# Editing a nanobody against an archaeal Lrp/AsnC regulator

The target is an Lrp/AsnC family transcriptional regulator from Archaea.

Target sequence: MASLETQGTEQAFNKYYKDKIVTAIVGIETDVNRVEAVARSVVGHSYVEDTFIVTGDFDIILKVRFPEFWTLQEFLVDELSKVPGVRSIKTMMVLTTMKDQGKIMME

Starting nanobody, numbered sequentially along the chain: QVQLQESGGGSVQAGGSLKLSCAASGRSISRLRLGWFRQAPGQDREFVATISYKGSTYYADSVKGRFTISRDNAKNTGYLQMNSLKPEDTAVYYCAAGPPGAGSRASDYDYWGQGTQVTVSS

Every structure and outcome here is a computational prediction, untested by experiment.

## 1. What does Y53->F + S104->L do?

Prediction: The pair diminishes binding relative to the starting design, which remains the parent. Binder Y53 in CDR2 hydrogen-bonds to target E79, and binder S104 in CDR3 to target E68. Both edits remove a hydroxyl suited to a carboxylate, a plausible cost, though the candidate cannot be placed reliably.

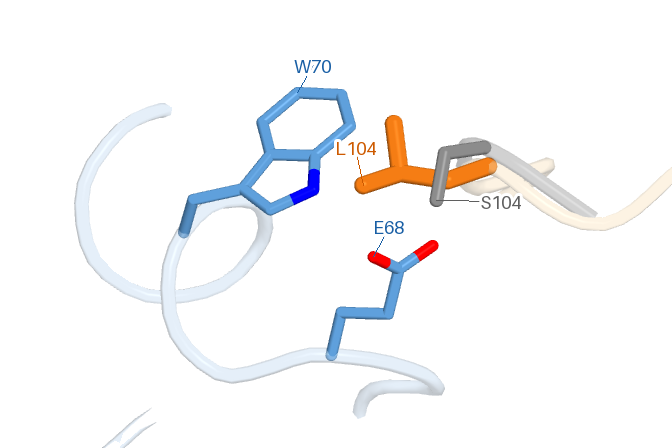
S104->L overlaid on the parent's pose near target E68 and W70, with the old side chain gray, the new one orange and target residues blue. Here and below, any dashes link polar atoms that lie close in one sampled model; the discussion ignores those that don't recur across predictions.

## 2. How does Y58->A + S104->D fare?

Prediction: Binding is expected to diminish, so the parent stays. The new pose is uncertain, but alanine lacks the ring that binder Y58 rests against target W70, and aspartate would bring negative charge toward target E68.

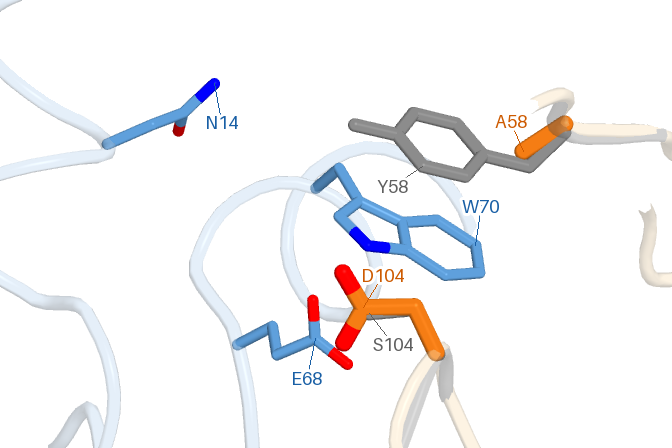
S104->D + Y58->A on the parent's pose, with target N14, E68 and W70.

## 3. What about Y53->R + Y58->H?

Prediction: Modelled binding is about the same, and neither edit is kept. Binder R53 replaces the hydrogen bond to target E79 with a salt bridge. Binder H58 still lies against target W70 and also hydrogen-bonds to it. These favorable-looking contacts bring no clear gain.

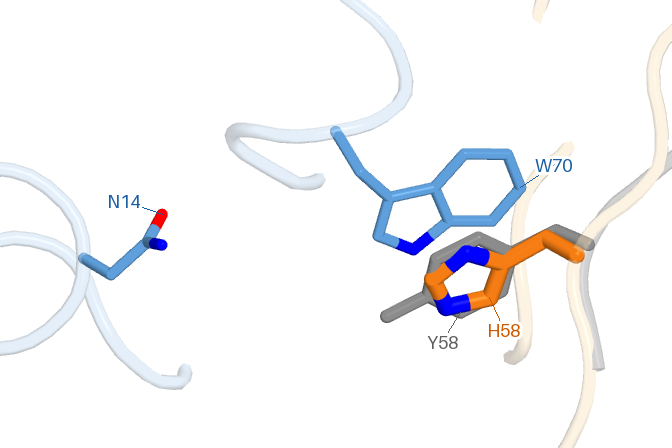
Y58->H beside target N14 and W70.

## 4. What follows from Y58->V + G103->A?

Prediction: This candidate is predicted to diminish binding and is dropped. No dependable pose emerges. Valine may be too short to reach target W70, while a methyl at binder 103 could crowd a spot where glycine only grazes target P67, E68, W70 and T71.

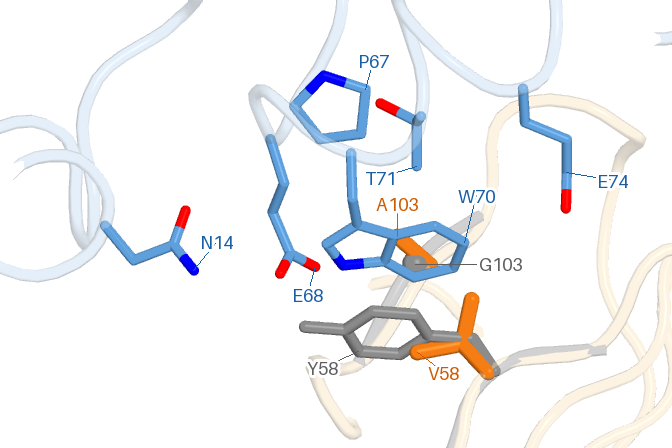
G103->A + Y58->V on the parent's pose, near target P67, E68, W70 and T71.

## 5. How does S56->A + Y58->N compare?

Prediction: Computed binding diminishes, leaving the parent in place. Binder S56 sits against target E74 and hydrogen-bonds to target D78. Losing that hydroxyl, along with the ring facing target W70, may be responsible, but the new contacts are unresolved.

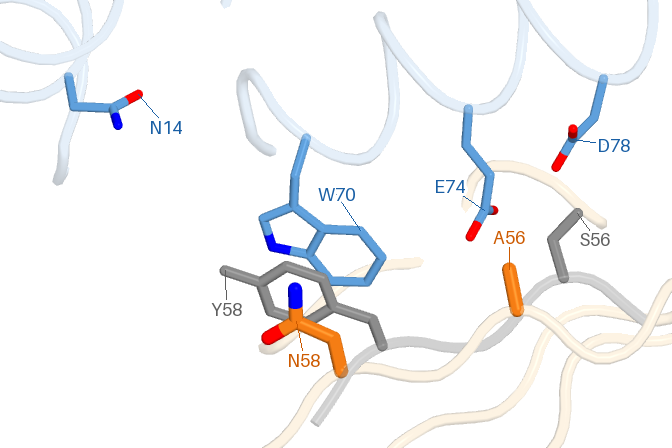
S56->A + Y58->N with target W70, E74 and D78.

## 6. What happens with K54->L + G101->A?

Prediction: Binding is expected to hold roughly steady, and the parent stays. Leucine cannot form binder K54's salt bridge to target E79, and binder G101 only brushes target S46, Y47 and P67. The bridge may be dispensable, though the candidate's pose is too uncertain to tell.

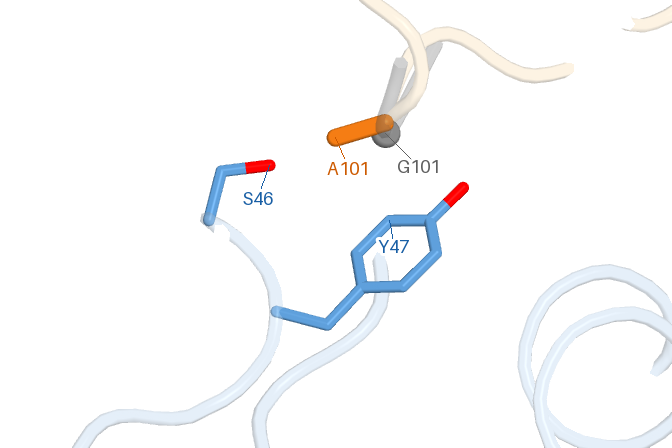
G101->A beside target S46 and Y47.

## 7. What does Y58->W + R105->I change?

Prediction: These edits diminish modelled binding and are discarded. Tryptophan may fit against target W70 less easily than tyrosine. Isoleucine also removes binder R105's positive charge, loosely positioned near target D19 and E68. No reliable pose supports either explanation.

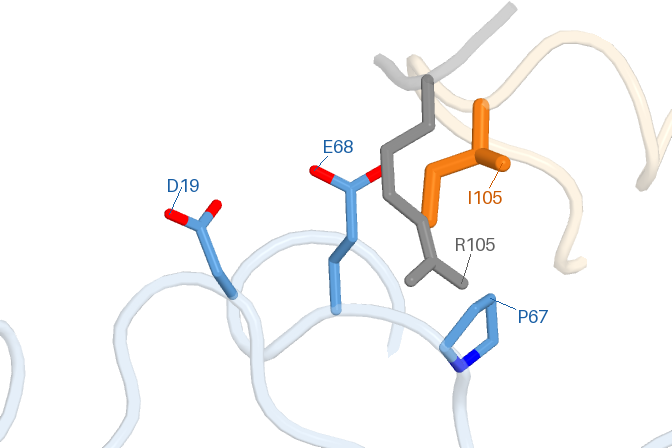
R105->I near target D19, P67 and E68.

## 8. Where does S56->L + G101->V lead?

Prediction: Diminished binding is expected, so neither edit survives. Leucine cannot reproduce binder S56's hydrogen bond to target D78, and valine may restrict CDR3 near target Y47. Where this candidate sits is unclear.

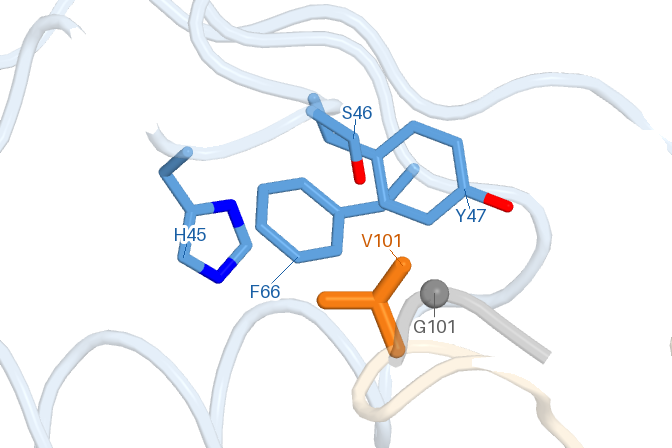
G101->V among target H45, S46, Y47 and F66.

## 9. How does Y58->H + P100->S fare?

Prediction: The pair is predicted to boost binding and becomes the parent. Binder H58 keeps a ring against target W70. At binder 100, proline's backbone hydrogen bond to target Y47 gives way to serine's bond to target H45, while binder P99 gains packing against target S46. A more pliable CDR3 may help, but neither edit is tested alone.

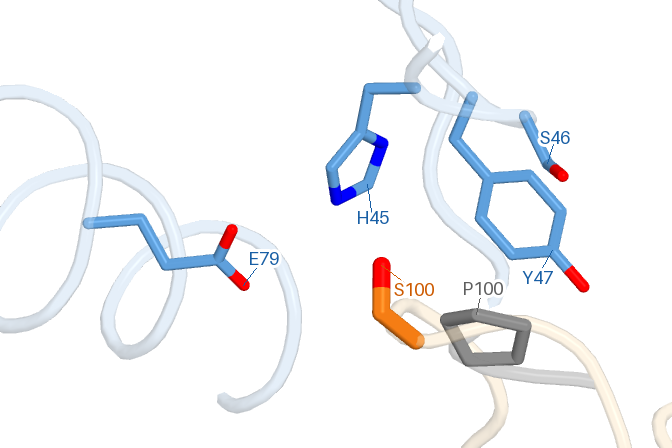
P100->S with target H45, S46, Y47 and E79.

## 10. What about S100->A + A102->V?

Prediction: Modelled binding diminishes, and the parent stands. Alanine removes the hydroxyl from binder S100, the partner of target H45. Valine adds bulk where binder A102 skims target Y47, W70 and T71. Either could matter, as the pose is unresolved.

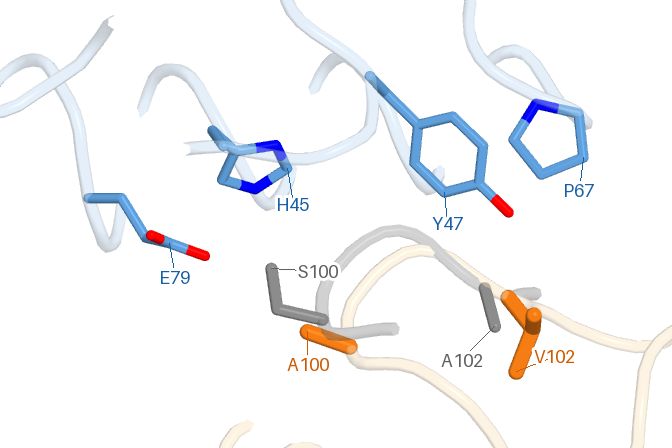
A102->V + S100->A near target H45, Y47, P67 and E79.

## 11. What does T50->A + S52->N do?

Prediction: A large boost in binding is expected, and both edits carry forward. Binder S52 hardly reached target E74, whereas N52 packs against it and hydrogen-bonds to both E74 and D78. The longer amide seems well suited to these acids, although its effect is not isolated.

Meanwhile, binder A50 largely gives up threonine's contact with target W70. Binder Y53 loses its hydrogen bond to target E79, and binder S56 its packing against target E74.

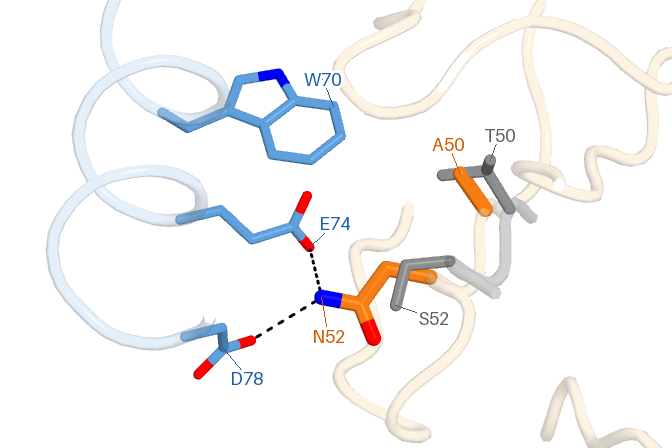
S52->N + T50->A with target W70, E74 and D78.

## 12. How does Y53->L + S100->G compare?

Prediction: Computed binding diminishes sharply, so the parent stays. In this parent, target E79 receives packing from binder Y53 and a hydrogen bond from binder S100. Removing both ring and hydroxyl probably undermines that arrangement, though no trustworthy pose shows it.

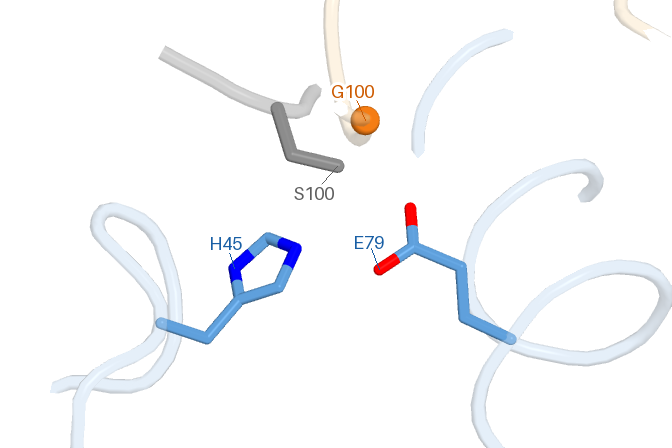
S100->G beside target H45 and E79.

## 13. What happens with R33->L + A102->M?

Prediction: The candidate is predicted to diminish binding greatly and is set aside. Binder R33 in CDR1 lies against target W70 and forms a salt bridge with target E74. Leucine cannot supply the charge, and methionine may crowd target Y47, W70 and T71. The resulting geometry is uncertain.

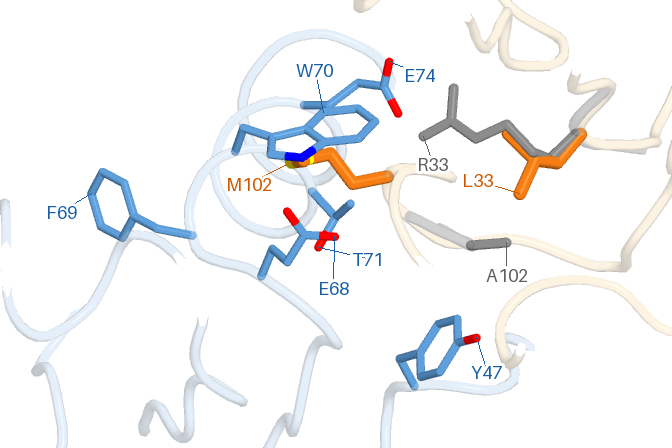
A102->M + R33->L on the parent's pose, near target Y47, W70, T71 and E74.

## 14. What follows from N52->L + G101->E?

Prediction: Much diminished binding is expected, and both edits are dropped. Leucine cannot make binder N52's hydrogen bonds to target E74 and D78. Glutamate adds bulk and charge near target H45, Y47 and F66. Without a settled pose, both remain possible causes.

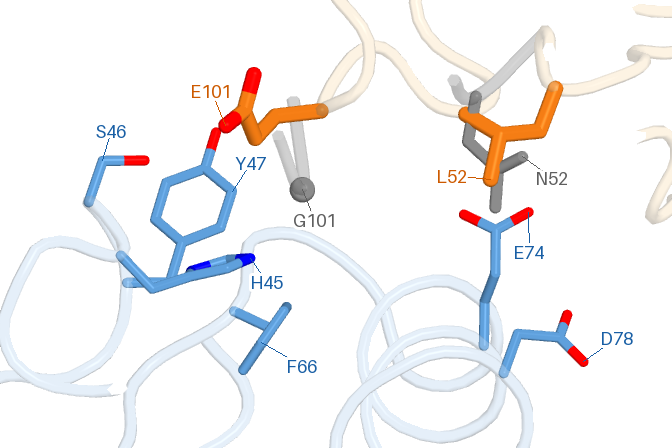
G101->E + N52->L with target H45, Y47, F66, E74 and D78.

## 15. What does R105->N + D108->I change?

Prediction: The pair strongly diminishes modelled binding and is not kept. Binder D108 sits near the like-charged target E68, so replacing it looks attractive, but it also packs against target P67. Disturbing that contact or losing binder R105's nearby positive charge may outweigh any relief. The candidate has no reliable placement.

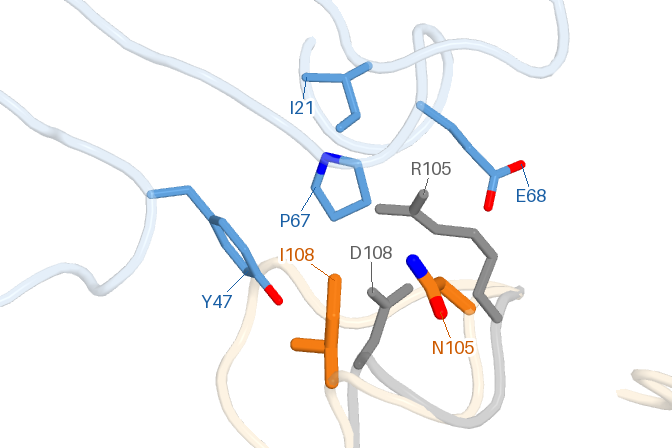
R105->N + D108->I on the parent's pose, with target I21, Y47, P67 and E68.

## 16. Where does H58->I + P99->Q lead?

Prediction: Binding is expected to diminish steeply, leaving the parent unchanged. Binder H58 both packs against and hydrogen-bonds to target W70, while binder P99 rests on target S46 and Y47. Losing these rings may loosen both patches, though the new contacts are unknown.

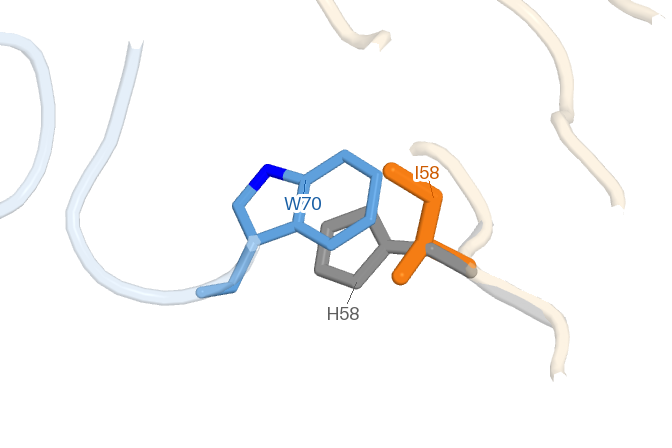
H58->I on the parent's pose beside target W70.

## 17. What about N52->K + Y53->N?

Prediction: These edits greatly diminish computed binding and are discarded. Binder K52 packs against target E74 and E79 and forms a salt bridge with E79, but gives up asparagine's hydrogen bonds to E74 and D78. Binder N53 loses tyrosine's packing and finds no lasting partner.

Binder S56 gains a hydrogen bond to target E74, yet binder K54 loses its bond to target D78's backbone, and binder P99 leaves target Y47. Opposite charge apparently cannot replace a close fit.

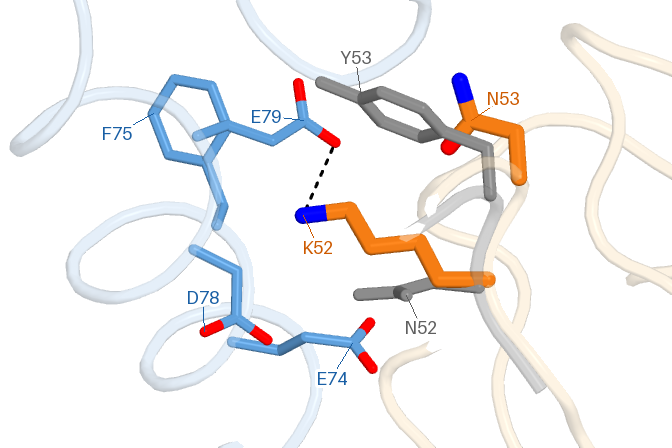
N52->K + Y53->N with target E74, F75, D78 and E79.

## 18. How does H58->Y + A102->L fare?

Prediction: Modelled binding diminishes by a wide margin, so the parent stays. Tyrosine packed against target W70 in the starting design, which casts suspicion on leucine crowding target Y47, W70 and T71. However, the pose is uncertain, and losing binder H58's hydrogen bond could also contribute.

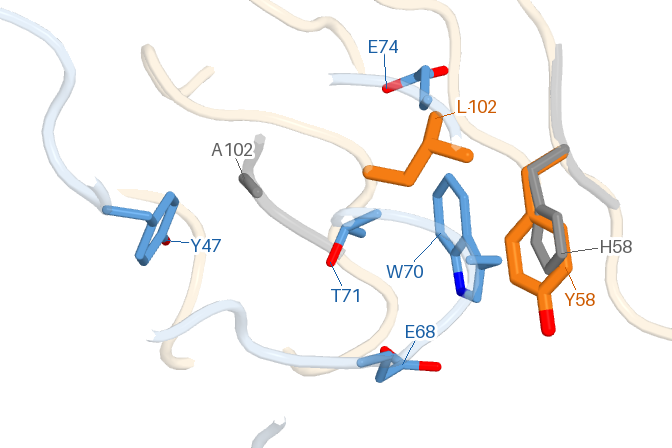
A102->L + H58->Y on the parent's pose, near target Y47, W70 and T71.

## 19. What does K54->V + S56->T do?

Prediction: Together they are predicted to boost binding, and both are kept. Binder V54 packs against target D78, replacing lysine's hydrogen bond to that residue's backbone. Binder T56 preserves serine's hydrogen bond to target D78 and adds packing against target E74. Compact, branched side chains may fit this helix more snugly.

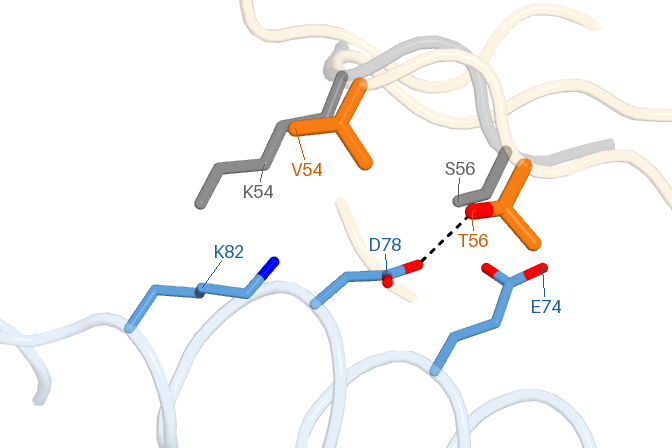
S56->T + K54->V beside target E74, D78 and K82.

## What this target wants from a binder

The best design carries T50->A + S52->N + K54->V + S56->T + Y58->H + P100->S. Its predicted binding is far better than the start's, with moderate confidence in the modelled interface.

Final sequence: QVQLQESGGGSVQAGGSLKLSCAASGRSISRLRLGWFRQAPGQDREFVAAINYVGTTHYADSVKGRFTISRDNAKNTGYLQMNSLKPEDTAVYYCAAGPSGAGSRASDYDYWGQGTQVTVSS

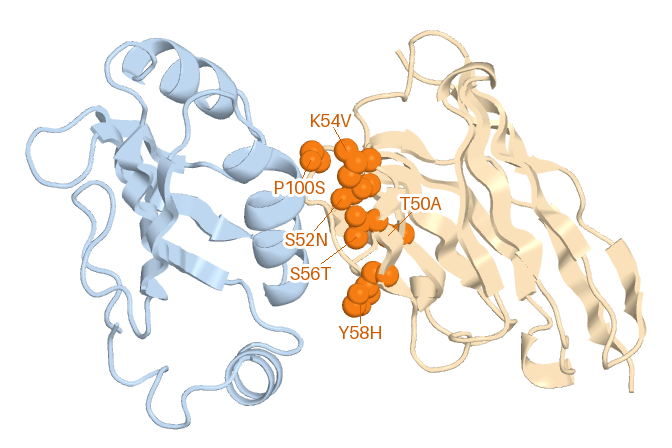
The final complex, with the target pale blue, the binder pale orange and side chains that differ from the start as orange spheres.

Along the target's helical W70, E74, D78 and E79, the predictions favor hydrogen-bond donors that also pack closely. Binder N52 and T56 engage target E74 and D78, with compact V54 alongside. Binder R33 supplies positive charge to target E74 and joins the small H58 ring against target W70. Target E79 takes an aromatic ring from binder Y53 and a hydrogen bond from binder S100.

Elsewhere in CDR3, the favored design has proline at 99 against target S46 and Y47, serine at 104 bonding to target E68, and aspartate at 108 against target P67.

The predictions discourage bulky residues at binder 101 and 102, and hydrophobic replacements for the polar contacts at 33, 52, 56 and 104. Extra positive charge offers no dependable gain, despite the acidic surface. Because every candidate changes two residues, these preferences for individual positions remain inferences.